# Reading an antibody interface with complement C1q-like protein 4

The target is the C1q domain of human complement C1q-like protein 4: GYVPRIAFYAGLRRPHEGYEVLRFDDVVTNVGNAYEAASGKFTCPMPGVYFFAYHVLMRGGDGTSMWADLMKNGQVRASAIAQDADQNYDYASNSVILHLDVGDEVFIKLDGGKVHGGNTNKYSTFSGFIIYPD

The starting binder is an antibody Fv: VH: EVQLVESGGGLVQPGGSLRLSCAASGFTFKKSGSNWVRQAPGKGLEWVGQIRSRRHGYTTHYAESVKGRFTISRDDSKNSLYLQMNSLKTEDTAVYYCARDIDGTGSGMEYWGQGTTVTVSS VL: DIVMTQTPLSLSVTPGQPASISCKSSQSFDGFDFDEDINWVLQKPGQSPQRLIYEAKKLDSGVPDRFSGSGSGTDFTLKISRVEAEDVGVYYCMQSLSGITFGQGTKLEIK

The two are predicted to dock like this:
């Protein structure tokens, strides 16, 4: 049958820290227009099963760490942590498969630590797409 | 309202020990990083050390001048931060502040207490 | 440890005139975004320190827009476009890239 056209991929231009939502505003792909760069949030346009992945480049040296949570509305659905202080760079990533209803929001939120930007170099990224419509 | 209140300062002889406390209120202490910063009389600010939140493993880091002599700890159930100072020297004489940061990175230390005075002299 | 060196150590300014405080680090912050680990703290007479600028350029809540931060690499600057009487105190730069270190402080006085 016909596969709905819902997919996005965005990088992170500016550094973030603390408890901010990561506003991935370097949008490369936004088929179906469900991803909003200003908020950094994917809003589900049709019920179904979706895939999401994120990669975050930690900023900070010795004795630092960074947690990045994938949120579904107000609930954590995946966490990624980096705590390797070598050269002030380390990656954390995770991915999920989630059932979403219309209006559900998916976004990446820091729970402590610091993240590099990258202008258009896509050091940190957030992506997702629909697998199966309901 | 965010509040940080230090206590436990006093007069102590060189080689002695002292334990400082910092009581926190008005924010989610268990999710915050915490620092100790000191200021010797007539001098500038000097970072002493930090302790990270539980999610970041309660890890600690210290300035070289105090490493091995000072120990930072916290009790999240009491919203309290502690500084155990051993083998005190006259150069440890200072006002000691506790400070909250964005979360354990030491970045920007957004809230500071009023300080408690430690005097190390014979 | 990263050493932060401030100049001048003391500054006397006529009200309404600009002021500029320099902070130089012993290590470069030339990696992208590392300048975001530069902060400024103000200690007014008889008070506890308070954060003024974080992430190099962001003003803390309630800080007037006559304050600004800039710089990169090893050289960072705090500027006050028009000094007012309430601005008196000691200004410290600090870094949080590796450990935490403060500059020596710059005492700002009204002429």

The site spans target strands carrying Arg59, Ser65, Trp67, Asp69, Asp111 and Lys114, and loops carrying Pro15, Glu17, Tyr19 and His116. Binder residues are marked heavy or light, and numbering runs sequentially along each chain.

All structures and outcomes here come from computational prediction rather than measurement. Each candidate is built from, and compared with, the best design so far, called the baseline.

## 1. Heavy Arg52→Gln and light Phe32→Gln

Heavy Arg52 hydrogen-bonds to target Ser65, while light Phe32 lies against target Tyr89, His116, Gly117 and Tyr123. Is glutamine at both positions bad news for predicted binding?

Yes, it is bad news. The candidate has no reliably modelled pose. Losing arginine's reach or the ring's packing may be responsible, but the effects cannot be separated.

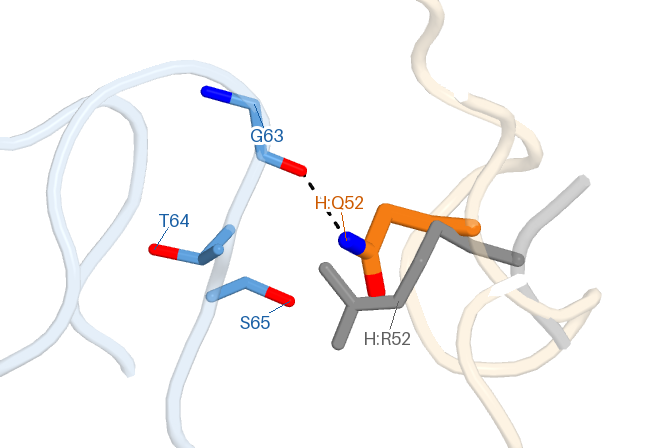
Heavy Arg52→Gln, with the old side chain in gray, the new in orange, and target Gly63, Thr64 and Ser65 in blue. These views use one predicted model apiece and draw its polar contacts as dashes; some don't hold up in repeat predictions, and the text doesn't count them.

## 2. Heavy Lys31→Met and heavy Arg52→Tyr

The backbone of heavy Lys31 hydrogen-bonds to target Tyr19, and heavy Arg52 bonds to target Ser65. Do methionine and tyrosine here make the Fv a weaker predicted binder?

Yes, weaker, and its placement is uncertain. Both mutations remove positive charge from loops near the target's acidic residues, which may contribute.

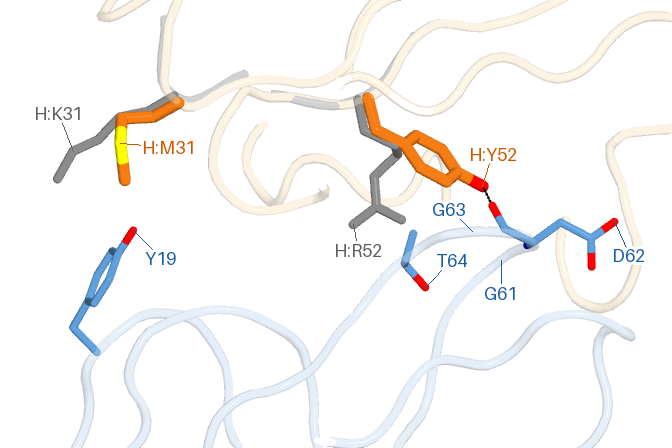
Heavy Arg52→Tyr and Lys31→Met, with the old binder laid onto the new pose, beside target Tyr19, Gly61, Asp62, Gly63 and Thr64.

## 3. Light Lys58→His

Light Lys58 only grazes target Glu20. With histidine there, is predicted binding tightened or loosened?

Loosened, by the look of it. No dependable pose emerges, and so slight an original contact does not explain the loss.

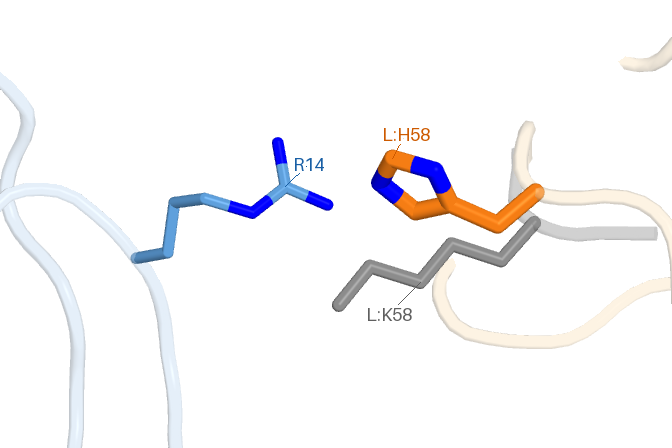
Light Lys58→His and target Arg14, with the old binder laid onto the new pose.

## 4. Heavy Asp103→Tyr

Heavy Asp103, in CDR-H3, rests against target Gly112. Might tyrosine here be bad news for modelled binding?

Yes, it is. The new contacts are uncertain, but a bulky ring may fit poorly where a short side chain approaches the target's backbone.

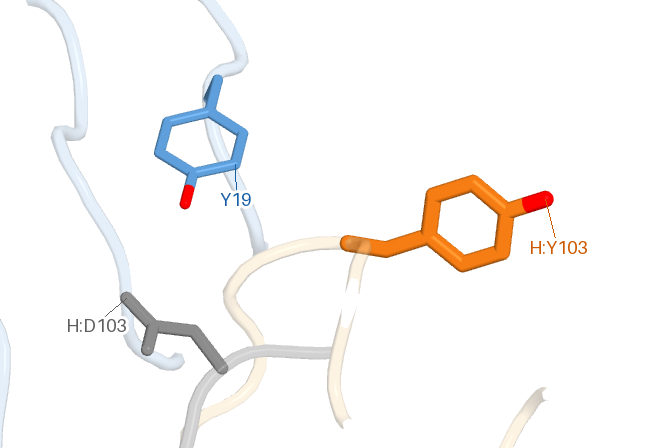
Heavy Asp103→Tyr and target Tyr19, with the old binder superimposed on the new pose.

## 5. Heavy Arg55→Val and light Glu55→Gln

Heavy Arg55 forms salt bridges with target Asp69 and Asp111, lies against Trp67 and hydrogen-bonds to Ser79. Light Glu55 sits near the like charges of target Glu17 and Glu20. Does replacing both weaken predicted binding?

Yes, it does, and the complex cannot be placed with confidence. Losing the arginine's salt bridges probably outweighs any relief from repulsion, though neither mutation is tested alone.

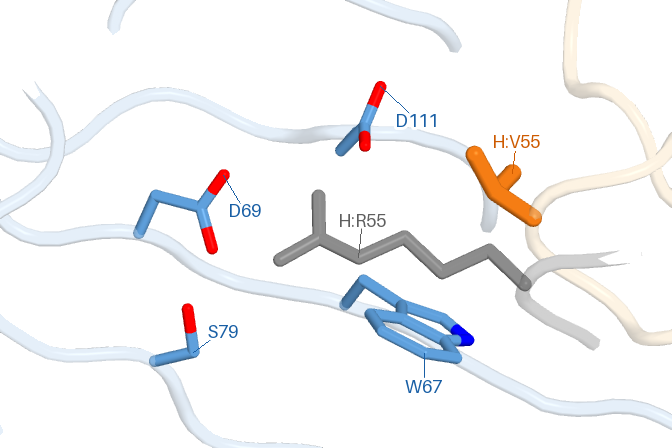
Heavy Arg55→Val with target Trp67, Asp69, Ser79 and Asp111.

## 6. Heavy His56→Gly

Heavy His56, in CDR-H2, nestles among target Ser65, Met66, Trp67 and Gly112, hydrogen-bonding to Ser65 and the Asp111 backbone. With glycine, is computed binding tightened or loosened?

Loosened, it appears, with no trustworthy pose. Glycine removes the ring and makes the loop more flexible, which this particular baseline seems unable to absorb.

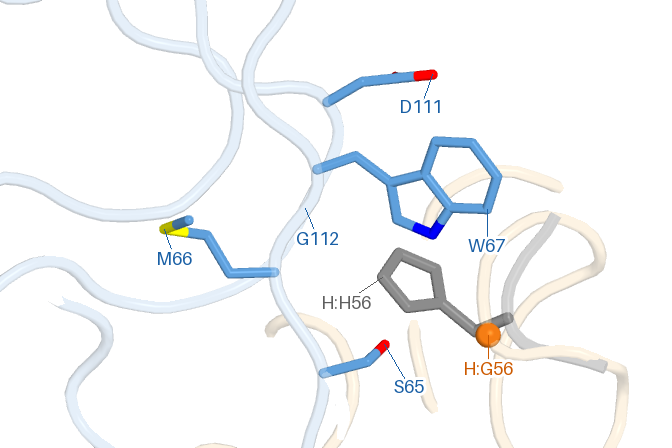
Heavy His56→Gly with target Ser65, Met66, Trp67, Asp111 and Gly112.

## 7. Light Ser96→Asp

Light Ser96, in CDR-L3, hydrogen-bonds through its backbone to target Lys114. Is aspartate here bad news for predicted binding?

No, it is good news, and this candidate becomes the baseline. The aspartate keeps the backbone bond and adds a salt bridge to target Lys114, which also gains a bond to the backbone of heavy Thr105. Placing a negative charge beside an already engaged lysine likely explains the gain.

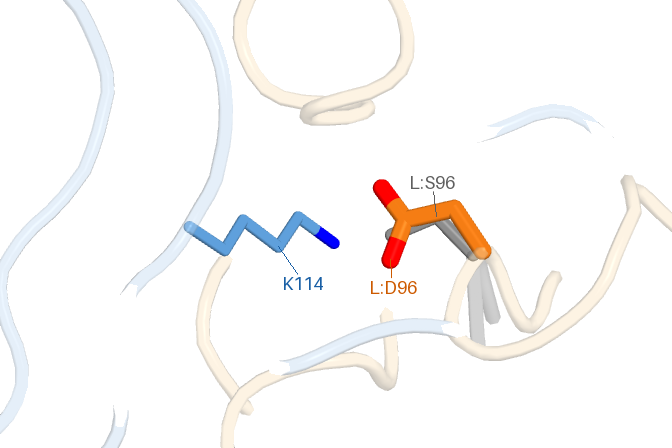
Light Ser96→Asp with target Lys114.

## 8. Light Phe32→Leu and light Asp37→Phe

Light Phe32 touches a target patch including Tyr89, His116 and Tyr123, and light Asp37 forms salt bridges with target Arg59 and Lys114. Do these mutations make a weaker predicted binder?

Yes, far weaker, with no settled pose. Putting an uncharged ring between two positive residues is a plausible cause, although the leucine arrives with it.

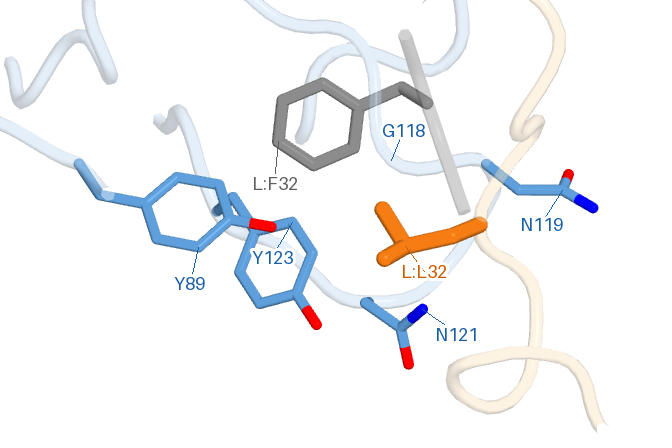
Light Phe32→Leu, with the old binder laid onto the new pose, beside target Tyr89, Gly118, Asn119, Asn121 and Tyr123.

## 9. Heavy Gly106→Tyr

Heavy Gly106, in CDR-H3, scarcely reaches target Lys114. With tyrosine, is modelled binding tightened or loosened?

Tightened, by the look of it, and the mutation joins the baseline. The ring settles against target Thr64, and heavy Lys31 gains a salt bridge to target Asp111, although heavy Arg52, Arg55 and Ile102 each lose some packing. Tyrosine probably fills space that glycine leaves empty.

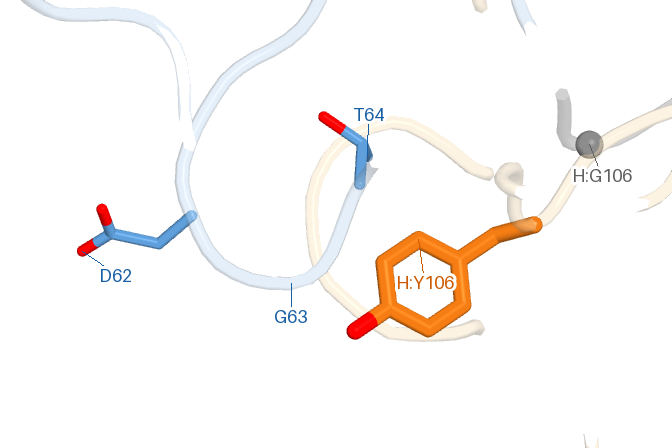
Heavy Gly106→Tyr with target Asp62, Gly63 and Thr64.

## 10. Light Glu55→Lys

Light Glu55, in CDR-L2, lies close to another negative charge, target Glu17. Would reversing its charge be bad news for predicted binding?

No, neither good nor bad, so the baseline stays. Lysine forms a salt bridge with target Glu17, but heavy Ile102 loses its packing against that residue, and heavy Tyr106 against target Thr64. The gains and losses may cancel.

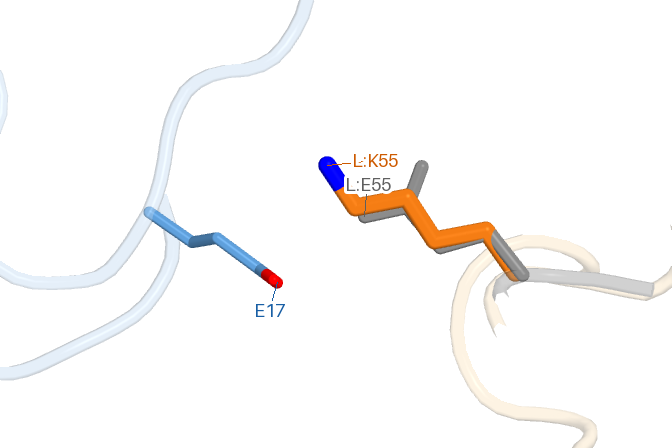
Light Glu55→Lys with target Glu17.

## 11. Heavy Arg55→Ile and light Glu36→Trp

Heavy Arg55 pairs with target Asp69 and Asp111, and in this baseline light Glu36 pairs with target Arg59. Do hydrophobic replacements make the Fv a weaker binder in the prediction?

Yes, much weaker, and no convincing pose is found. Each mutation removes a complementary charge, so either or both could account for the loss.

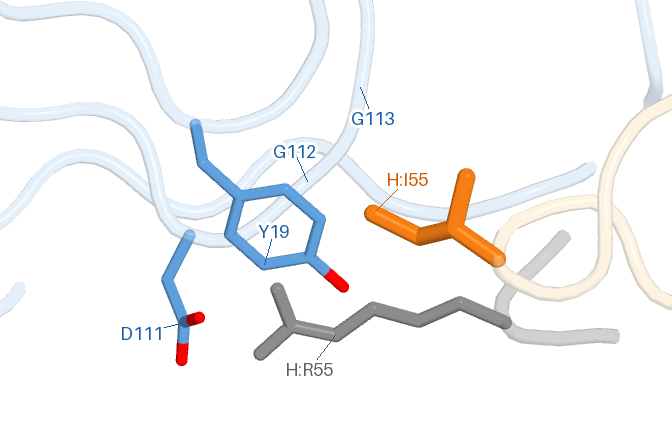
Heavy Arg55→Ile, with the old binder superimposed on the new pose, beside target Tyr19, Asp111, Gly112 and Gly113.

## 12. Heavy His56→Gly and light Gly31→Leu

Heavy His56 still lies against target Ser65, Met66, Trp67 and Gly112, while light Gly31 just brushes target Tyr89. With both mutated, is predicted binding tightened or loosened?

Greatly loosened, it seems, and the arrangement is unresolved. Lost histidine contacts, crowding by leucine in CDR-L1, or the combination could be responsible.

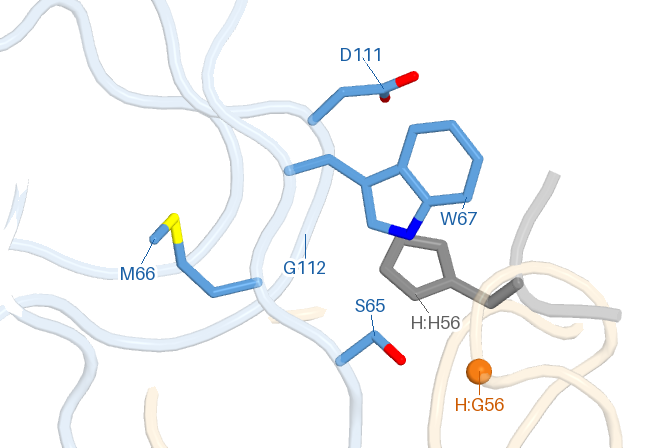
Heavy His56→Gly beside target Ser65, Met66, Trp67, Asp111 and Gly112.

## 13. Heavy Lys31→Arg and light Phe32→Leu

Heavy Lys31 has a backbone bond to target Tyr19 and a salt bridge to target Asp111. Light Phe32 now lacks any consistent contact. Are these mutations bad news for computed binding?

No, it is about the same, and neither is kept. Arginine preserves both of lysine's interactions, as expected for another long, positive side chain. Leucine touches target Tyr89, His116 and Tyr123, yet the pair brings no net benefit.

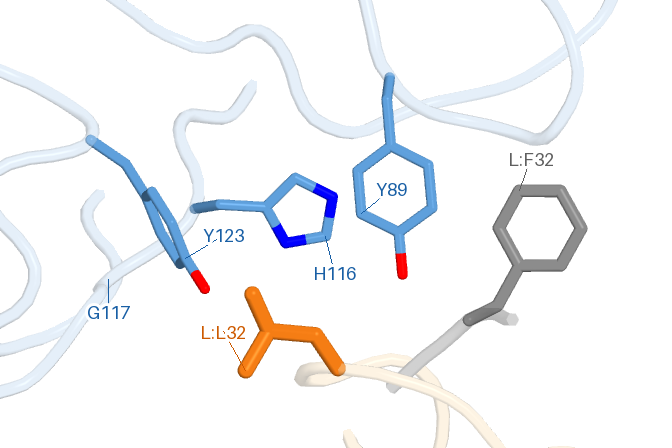
Light Phe32→Leu, with the old binder laid onto the new pose, beside target Tyr89, His116, Gly117 and Tyr123.

## 14. Heavy Ser32→Tyr and light Phe32→Ser

Heavy Ser32, in CDR-H1, makes only glancing contact with target Tyr19, and light Phe32 has no stable partner. Do these mutations make a weaker predicted binder?

No, a stronger one, and both enter the baseline. Heavy Tyr32 packs against target Tyr19, light Ser32 makes no lasting contact, and light Asp33 gains packing against target His116. Contact between the two aromatic rings is a plausible reason, but the serine may also contribute.

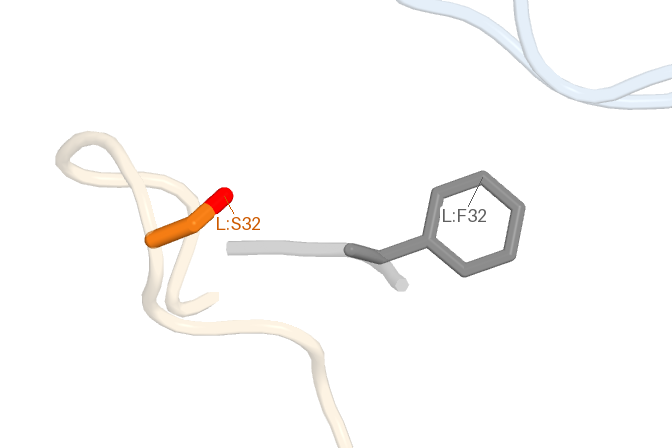
Light Phe32→Ser, with the old binder laid onto the new pose and no target residue close enough to draw.

## 15. Heavy Tyr32→Asn and heavy Gly104→Asp

Heavy Tyr32 leans on target Tyr19, and heavy Gly104 shares a backbone-to-backbone hydrogen bond with target Ser65. With both replaced, is modelled binding tightened or loosened?

Sharply loosened, by the look of it, with no reliable pose. Asparagine offers less packing surface, and aspartate may crowd a close backbone approach, but their shares are unknown.

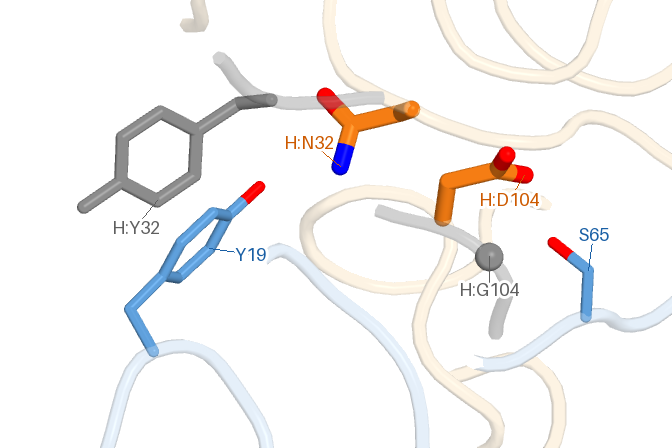
Heavy Gly104→Asp and Tyr32→Asn with target Tyr19 and Ser65.

## 16. Heavy Lys31→Ile

Heavy Lys31 holds target Tyr19 through its backbone and target Asp111 through its charge. Is isoleucine bad news for predicted binding?

Yes, very bad news. Isoleucine keeps the backbone bond and packs against target Tyr19, but the salt bridge disappears and the pose shifts. Heavy Tyr32 loses its packing with target Tyr19, and heavy Arg55 its bridge to target Asp69. Positive charge here probably helps position both loops, consistent with arginine being tolerated in candidate 13.

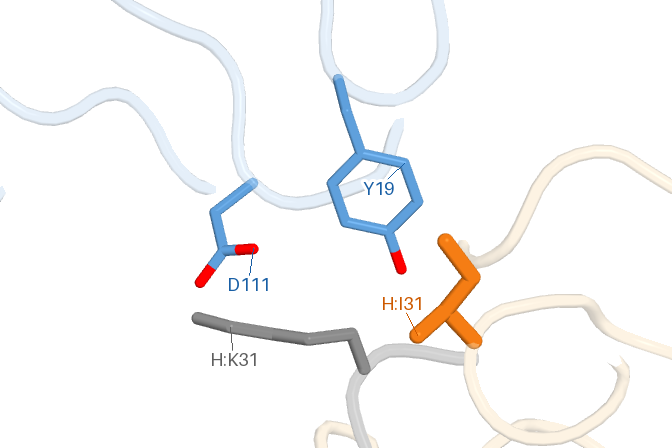
Heavy Lys31→Ile with target Tyr19 and Asp111.

## 17. Heavy His56→Gly

Heavy His56 retains its packing and its hydrogen bonds to target Ser65 and Asp111. Does glycine make the present baseline a weaker predicted binder?

No, predicted binding is essentially unchanged, and the baseline keeps histidine. Glycine hardly reaches target Trp67, but heavy Asp103 now packs there, and heavy Ile102 meets target Gly112 and Gly113. CDR-H3 seems to compensate, so the cost seen in candidate 6 likely depends on the surrounding interface.

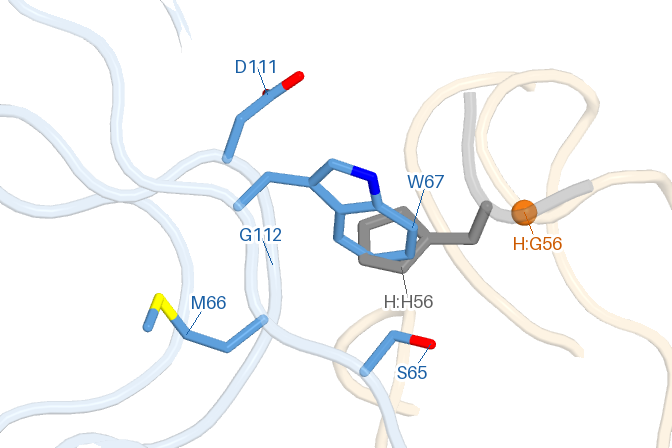
Heavy His56→Gly among target Ser65, Met66, Trp67, Asp111 and Gly112.

## 18. Heavy Tyr32→Lys

Heavy Tyr32 rests against target Tyr19. With lysine instead, is computed binding tightened or loosened?

Loosened a great deal, it appears. Lysine still touches target Tyr19, but heavy Asp103 loses its bond to that residue, and heavy Thr105 its packing against target Gly113 and Lys114. A broad, rigid ring may support this arrangement better than a flexible, charged chain.

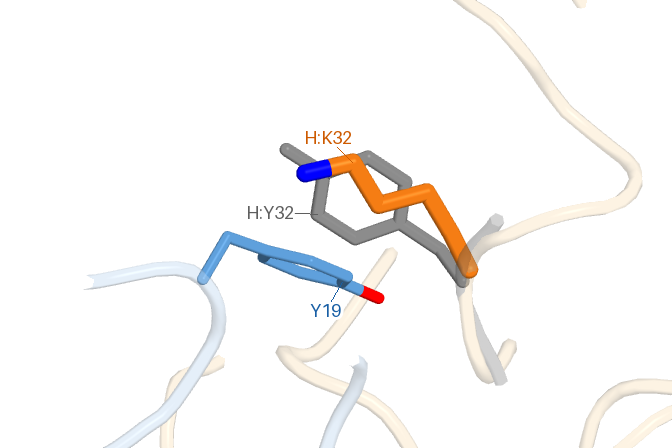
Heavy Tyr32→Lys with target Tyr19.

## 19. Light Phe34→Ile

Light Phe34, in CDR-L1, sits against target Pro15. Might isoleucine be bad news for modelled binding?

Yes, by a wide margin. Isoleucine finds no stable contact, and new hydrogen bonds elsewhere, including light Asp30 to target Tyr89, do not make up the difference. Aromatic faces pack well against proline, and a shorter, branched side chain probably cannot reproduce that fit.

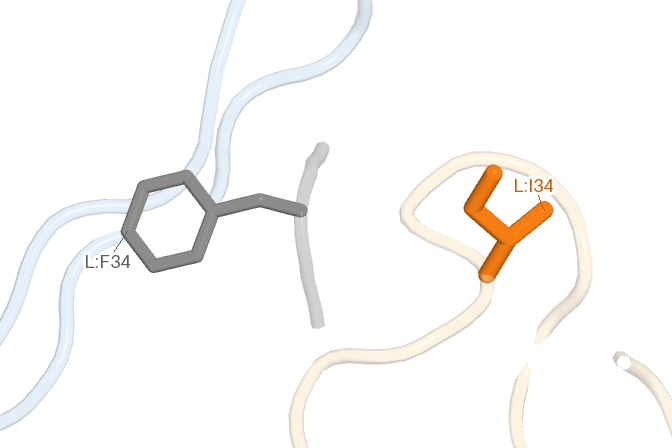
Light Phe34→Ile, with the old binder laid onto the new pose and no target residue near enough to draw.

## What this target wants from a binder

The best design is candidate 14, carrying heavy Ser32→Tyr and Gly106→Tyr with light Phe32→Ser and Ser96→Asp. It has a confidently modelled interface and is predicted to bind far better than the start.

Its sequence is: VH: EVQLVESGGGLVQPGGSLRLSCAASGFTFKKYGSNWVRQAPGKGLEWVGQIRSRRHGYTTHYAESVKGRFTISRDDSKNSLYLQMNSLKTEDTAVYYCARDIDGTYSGMEYWGQGTTVTVSS VL: DIVMTQTPLSLSVTPGQPASISCKSSQSFDGSDFDEDINWVLQKPGQSPQRLIYEAKKLDSGVPDRFSGSGSGTDFTLKISRVEAEDVGVYYCMQDLSGITFGQGTKLEIK

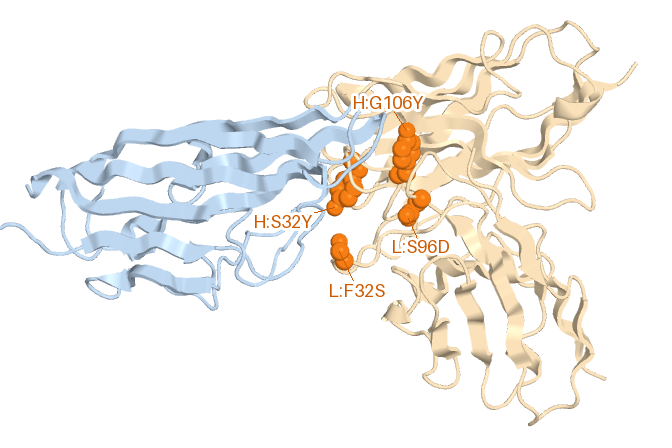
The final complex, with the target in pale blue, the binder in pale orange and the side chains that differ from the start as orange spheres.

The predictions favor complementary charges at two patches. Long, positive side chains at heavy 31 and 55 meet target Asp111, with heavy Arg55 also reaching target Asp69. Light Asp35 and Asp37 face target Arg59, and light Asp37 also holds target Lys114. Aspartate at light 96 helps when introduced, although its salt bridge does not persist in the final model.

They also favor aromatic rings at heavy 32 against target Tyr19, heavy 106 against target Thr64, and light 34 against target Pro15. Compact residues at heavy 103 and 104 appear to suit CDR-H3's close approach to the target backbone. In the improved interface, light 32 needs no ring, and heavy His56 can be lost at little predicted cost despite its extensive contacts.

The predictions argue against replacing paired charges with hydrophobic side chains, removing the rings at heavy 32 or light 34, and adding bulk at heavy 103. They also favor keeping heavy Arg52, though it is only changed alongside other residues, and light Lys58, whose role the contacts leave unexplained. A new salt bridge, as at light 55, may bring no predicted gain if neighboring contacts are lost along the way.